# Substitution by substitution: a minibinder against a sensor histidine kinase

The starting design was a 77-residue minibinder that laid two helices and their connecting loop across the strands and loops of a sensor histidine kinase from Bacillota. Nothing here was measured; every structure and outcome is a computed prediction.

The target, possibly a single domain of the kinase: VDSLTKNISQILSVHFIENLNNDEDYLKINDSLADILKKYEILANQKKITVNNYILDENVYIGKTALKIILSNLISNAVKYTDVNGVINIGIVNDWLYIENSYGNNKISNMDKIFDVKFDLNKENSNGLGLYIASNILNNYNIEYKVLQDEEFFIFKIKIFS

The starting binder: DLPYPLSGFDPGDPALQAFLAQQSRRYAAMWPAFHAEEQERGDDDSEAAKARRKAFNKRMREETARQNKAFIEEMDQ

In the binder's first helix, Y27 and A28 rested on the target's Y54 and L56, while W31, H35 and Q39 covered a patch around the target's V93, Y98 and E100. In the binder's loop, D44 formed salt bridges with target K146 and K157, and D45 also paired with K146. The second helix reversed those charges, setting R53, K54 and R61 against the target's D150, E151 and E152, with binder N57 lying against target E152 and F153.

Each trial made one or two substitutions in the running best.

## H to Y at position 35

Our model suggested that H to Y at position 35 enhanced recognition of the target. Tyrosine kept histidine's contacts with the target's V93 and Y98 and added a hydrogen bond to E100. Its larger, less polar ring may simply have covered this patch better, so the new bond need not be the cause. This variant became the running best.

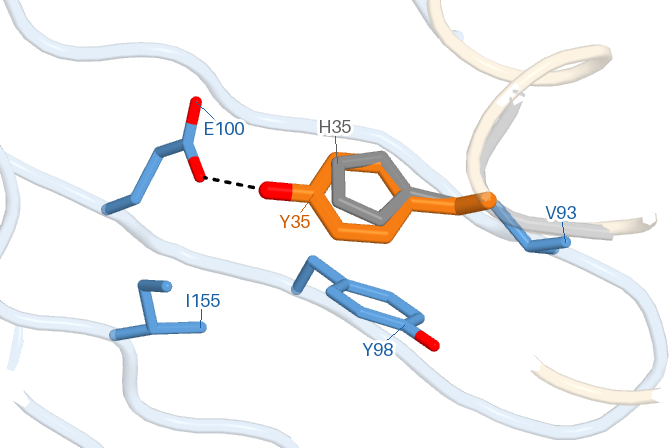
H to Y at position 35 beside target V93, Y98 and E100, with the old side chain gray, the new one orange and target residues blue. Dashes in these pictures mark polar contacts in a single prediction; a bond that most other predictions lack is treated as absent in the text.

## W to P at position 31, K to L at position 54

Where W to P at position 31 and K to L at position 54 were made, predicted affinity fell sharply. The tryptophan had spanned the target's Y54, Y98 and E100, and the lysine had paired with its E151. The variant could not be placed reliably and was dropped. Proline removes the ring and tends to disrupt helices, though the lysine's loss may also have mattered.

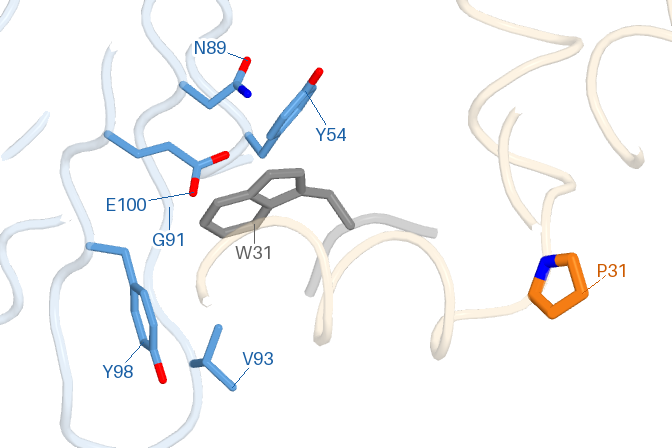
W to P at position 31, overlaid on the earlier design's pose, near target Y54, Y98 and E100.

## Y to L at position 27, P to I at position 32

The variant with Y to L at position 27 and P to I at position 32 was expected to bind more strongly than the running best. Leucine kept the contact with target Y54. Proline had only grazed the target's I92 and V93, whereas isoleucine settled against its L56 and V93, and binder M60 now reached target Y54. Better hydrophobic contact and a more regular helix are both plausible reasons. Both substitutions were carried forward.

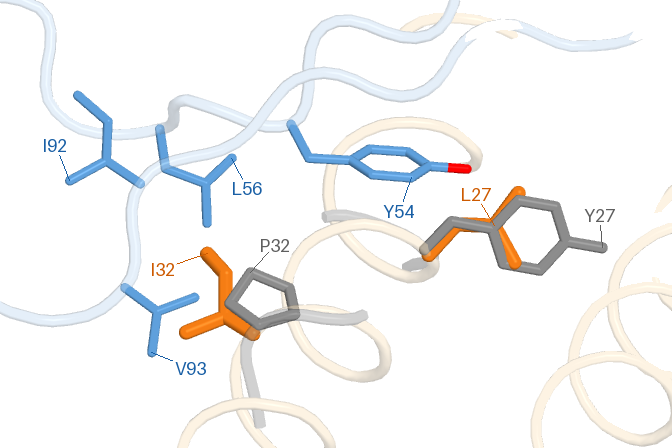
Y to L at position 27 and P to I at position 32, with target Y54, L56, I92 and V93.

## A to Y at position 28, D to M at position 44

Relative to the running best, A to Y at position 28 with D to M at position 44 made the modelled interaction weaker. Tyrosine hydrogen-bonded to the target backbone at Y54 and I92, but binder positions 28 and 32 both lost touch with target L56. Methionine lay against target K146 and K157 without aspartate's salt bridges. Either change could have been responsible, and neither was kept.

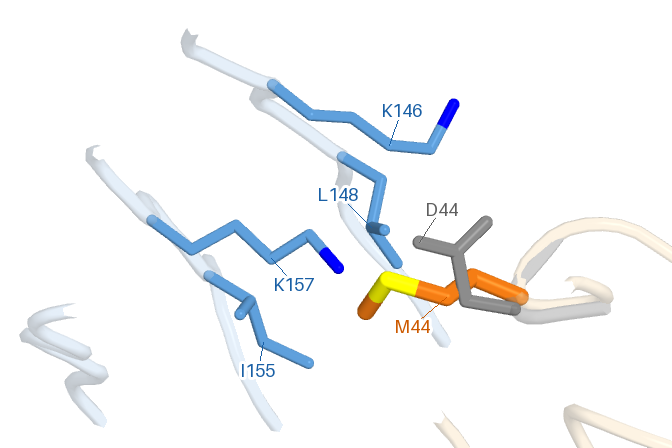
D to M at position 44, with target K146, L148 and K157.

## W to F at position 31, N to R at position 57

Our model suggested that W to F at position 31 with N to R at position 57 left recognition about the same. The smaller ring still met the target's Y54, V93 and Y98 but no longer reached N89 or E100. Arginine traded contact with target E152 for salt bridges to E100 and D150, possibly offsetting a loss. The running best stood.

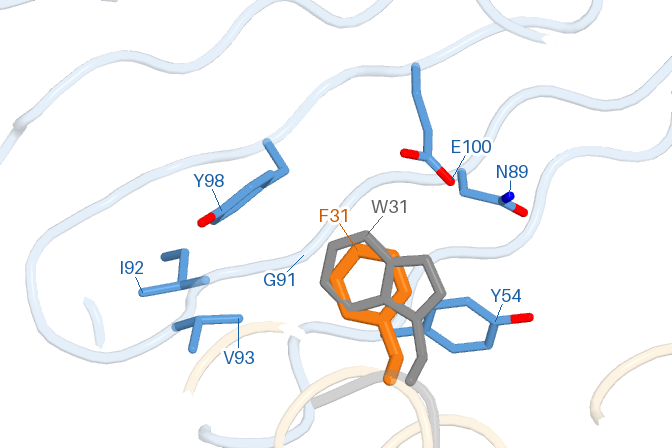
W to F at position 31, among target Y54, V93, Y98 and E100.

## Q to V at position 39, M to Y at position 60

With Q to V at position 39 and M to Y at position 60, computed affinity slipped. Valine touched the target's N94, W96 and Y98 but could not replace glutamine's hydrogen bonds to N94, Y98 and the V93 backbone. Tyrosine swapped methionine's packing against target Y54 for a hydrogen bond, and binder L27 lost that same neighbor. The cost could have arisen at either site, and the pair was set aside.

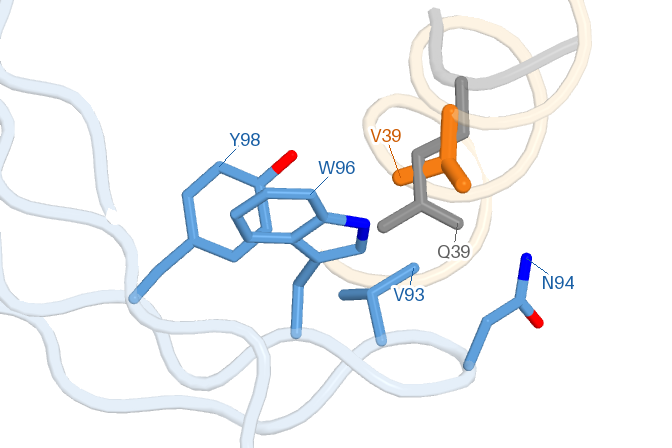
Q to V at position 39, with target V93, N94, W96 and Y98.

## Y to R at position 35, Q to R at position 39

The variant with Y to R at position 35 and Q to R at position 39 was predicted to bind far more weakly than the running best. Binder R35 formed a salt bridge with target E100, while R39 gave up glutamine's hydrogen bonds and leaned on target W96. A new charge pair apparently could not make up for losing both the ring and the polar network. Neither arginine was kept.

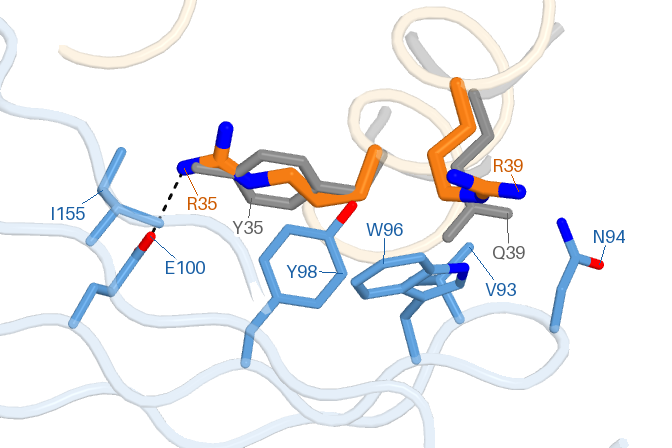
Y to R at position 35 and Q to R at position 39, near target V93, W96, Y98 and E100.

## P to K at position 11, Y to F at position 35

Relative to the running best, P to K at position 11 with Y to F at position 35 made the predicted interaction neither stronger nor weaker. Loop position 11 had no lasting target contact either way. Phenylalanine stayed against target V93 and Y98 without the hydrogen bond to E100, suggesting that the ring mattered more than the hydroxyl. The running best was unchanged.

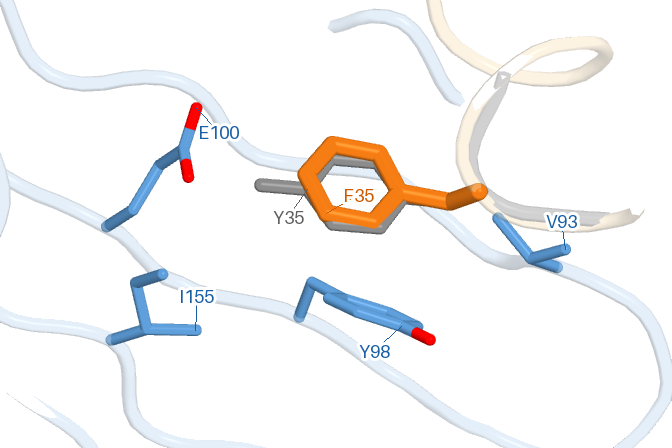
Y to F at position 35, with target V93, Y98 and E100.

## W to R at position 31, D to E at position 44

Our model suggested that W to R at position 31 with D to E at position 44 hindered recognition. Arginine paired with target E100 but lost tryptophan's contacts with G91, V93 and Y98. Glutamate retained the salt bridges to target K146 and K157, making the lost aromatic surface the likelier cause. The variant was discarded.

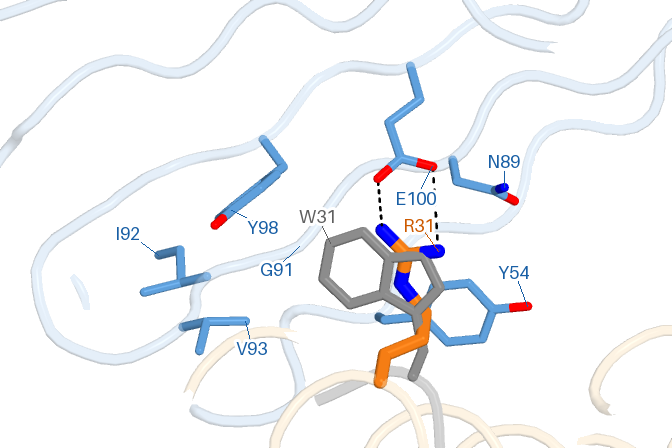
W to R at position 31, among target Y54, N89, Y98 and E100.

## R to D at position 53, R to V at position 61

Where R to D at position 53 and R to V at position 61 were made, predicted affinity dropped steeply. The arginines had paired with the target's D150 and E152. No dependable binding arrangement emerged, so the explanation is an inference: removing both positive charges and adding a negative one probably suited this acidic loop poorly. Both arginines stayed.

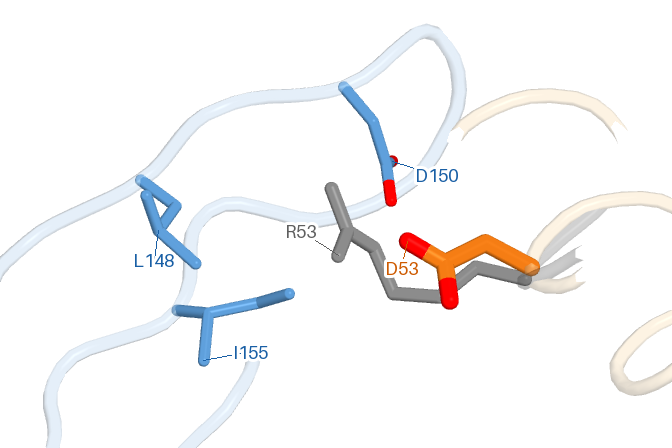
R to D at position 53, overlaid on the earlier design's pose, near target L148, D150 and I155.

## Y to F at position 35, D to L at position 44

The variant with Y to F at position 35 and D to L at position 44 was expected to bind more weakly than the running best. Phenylalanine again lacked the bond to target E100, and leucine touched target L148 but neither K146 nor K157. Since F35 had been tolerated earlier, suspicion fell on leucine, perhaps too bulky and greasy for a site flanked by lysines. The pair was not retained.

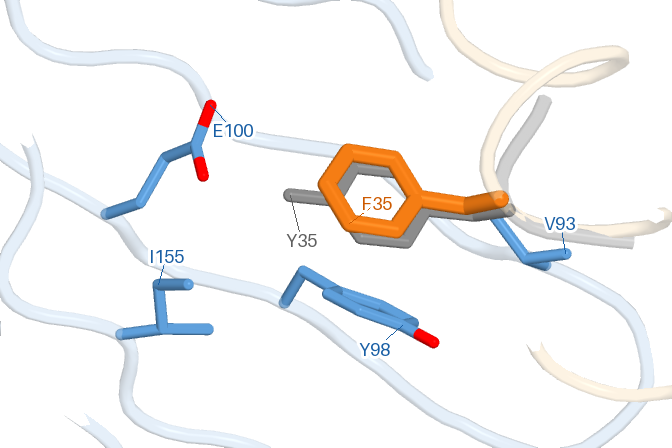
Y to F at position 35, beside target V93, Y98, E100 and I155.

## D to E at position 44

Relative to the running best, D to E at position 44 left the modelled interaction about as strong. The longer acid kept the salt bridges to target K146 and K157 and the contact with L148. Its neutrality alone further implicated R31 in the earlier pairing. Aspartate remained in place.

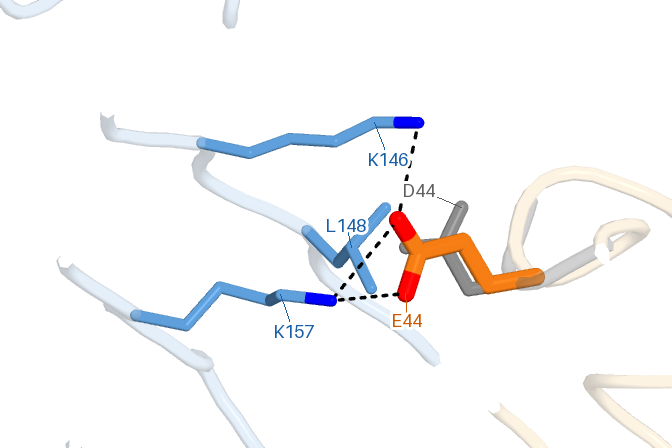
D to E at position 44, with target K146, L148 and K157.

## Q to E at position 39, D to N at position 45

Our model suggested that Q to E at position 39 with D to N at position 45 had little effect on recognition. Glutamate kept the hydrogen bonds to target N94 and Y98, lost the one to the V93 backbone and gained contact with W96. Asparagine rested on target L148 as aspartate had. Similar shapes seemed to do similar jobs, and the running best stood.

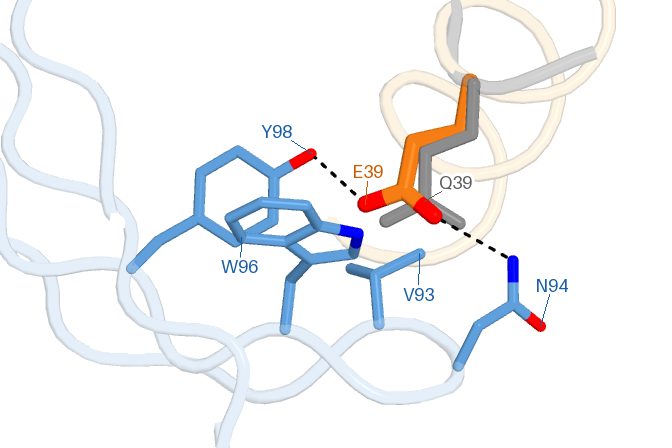
Q to E at position 39, with target V93, N94, W96 and Y98.

## Y to I at position 35, R to L at position 61

With Y to I at position 35 and R to L at position 61, computed affinity declined. Isoleucine still touched the target's V93 and Y98 but not E100, and leucine made no lasting contact where arginine had paired with target E152. The missing ring and missing charge could each have contributed. Neither substitution was kept.

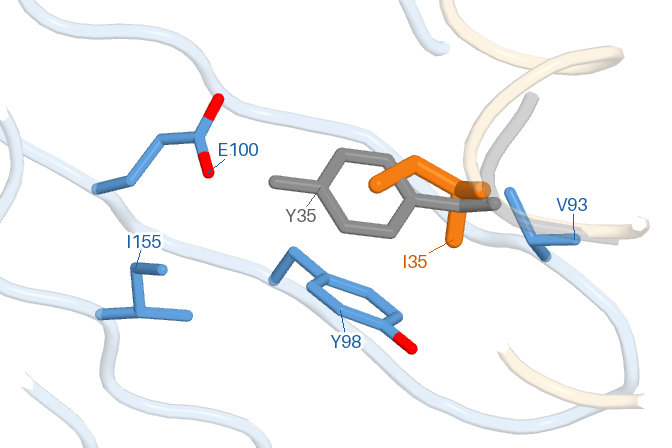
Y to I at position 35, with target V93, Y98 and E100.

## L to M at position 27, W to Y at position 31

The variant with L to M at position 27 and W to Y at position 31 was predicted to bind on par with the running best. Methionine took over leucine's contact with target Y54. Tyrosine covered less than tryptophan but still met the target's Y54 and V93 and hydrogen-bonded to E100, which apparently sufficed. The running best did not change.

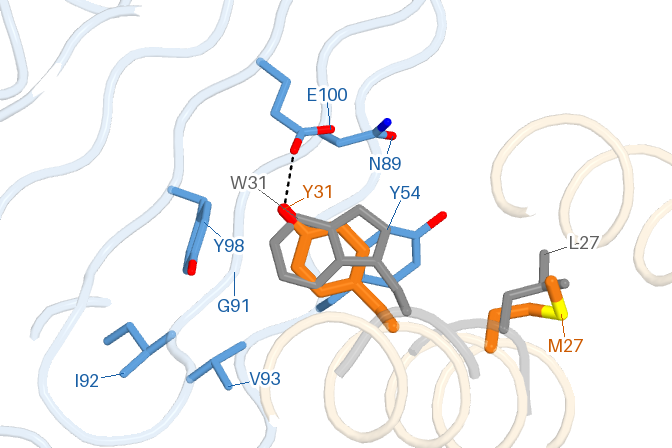
L to M at position 27 and W to Y at position 31, near target Y54, V93 and E100.

## K to R at position 54

Relative to the running best, K to R at position 54 made the computed interaction neither stronger nor weaker. Arginine reproduced lysine's contact and salt bridge with target E151, so either positive side chain seemed adequate. Lysine stayed.

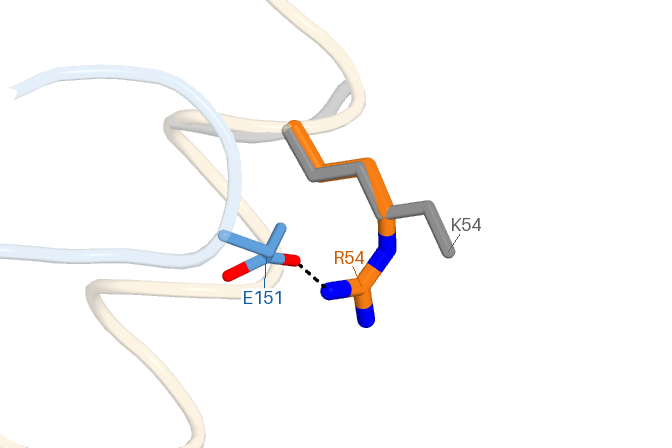
K to R at position 54, beside target E151.

## D to Q at position 44, N to L at position 57

Our model suggested that D to Q at position 44 with N to L at position 57 hindered recognition. Glutamine offered only a hydrogen bond to target K157 in place of aspartate's salt bridges and packing. Leucine kept asparagine's contacts with target E152 and F153, but put a nonpolar group beside an acid. The effects could not be separated, and both substitutions were dropped.

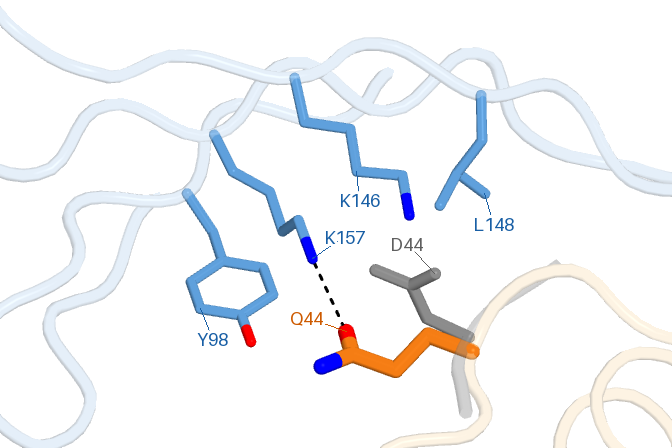
D to Q at position 44, with target K146, L148 and K157.

## D to A at position 44, Q to L at position 67

Where D to A at position 44 and Q to L at position 67 were made, predicted affinity was preserved. Alanine only brushed the target's L148 and K157, and binder position 67 had no stable target contact before or after. The contacts do not explain why losing aspartate's salt bridges cost so little, but the result argued against their being essential. The running best was retained.

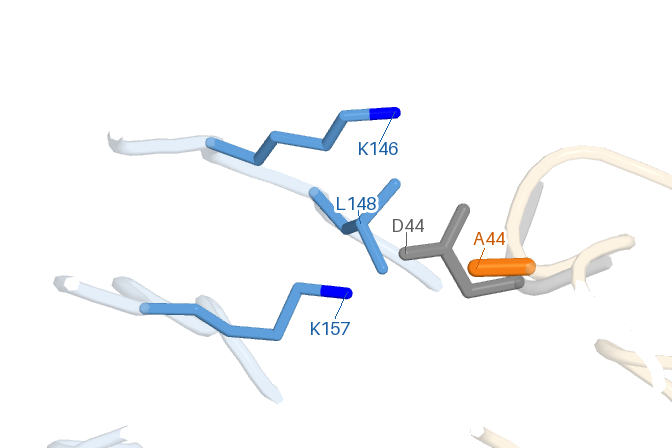
D to A at position 44, with target K146, L148 and K157.

## N to D at position 57, R to K at position 61

The variant with N to D at position 57 and R to K at position 61 was expected to bind far more weakly than the running best. Aspartate brought a negative charge close to target E152, while the shorter lysine scarcely reached that residue, losing arginine's salt bridge. Repulsion and lost attraction probably compounded each other. The variant was rejected.

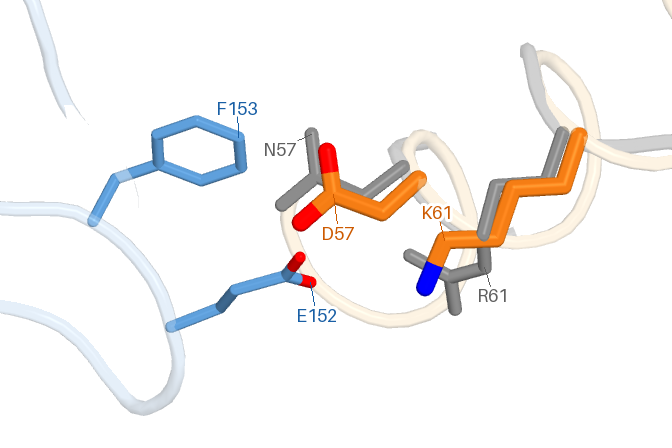
N to D at position 57 and R to K at position 61, with target E152 and F153.

## The best design and what the target wants

The best design carried H to Y at position 35, Y to L at position 27 and P to I at position 32. It was predicted to bind far better than the start, with a confidently modelled interface.

Its sequence: DLPYPLSGFDPGDPALQAFLAQQSRRLAAMWIAFYAEEQERGDDDSEAAKARRKAFNKRMREETARQNKAFIEEMDQ

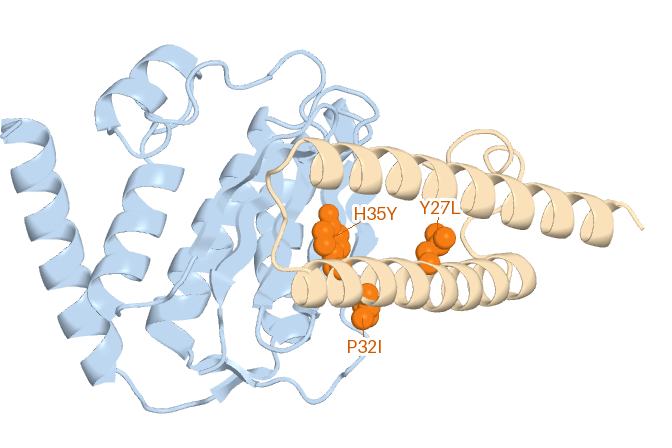
The final complex, with the target pale blue, the binder pale orange and side chains that differ from the start as orange spheres.

On the binder's first helix, the predictions favored aromatic rings at positions 31 and 35, over the target's V93, Y98 and E100. W and Y served there, with F or Y at 31 and F at 35 tolerated in paired substitutions. They also favored hydrophobic residues at 27 and 32 around a small A28, facing target Y54 and L56, and a hydrogen-bonding Q or E at 39. Variants with proline at 31 or 32, or arginine at 31, 35 or 39, fared worse.

At binder position 44, D or E suited the target's lysines, although A was tolerated too. Variants with the larger uncharged M, L or Q lost ground, always alongside another substitution.

On the second helix, the predictions favored positive charge facing the target's D150, E151 and E152: R at 53, K or R at 54, and R at 61. The combination to avoid was adding an acid at 53 or 57 while giving up the arginine at 61.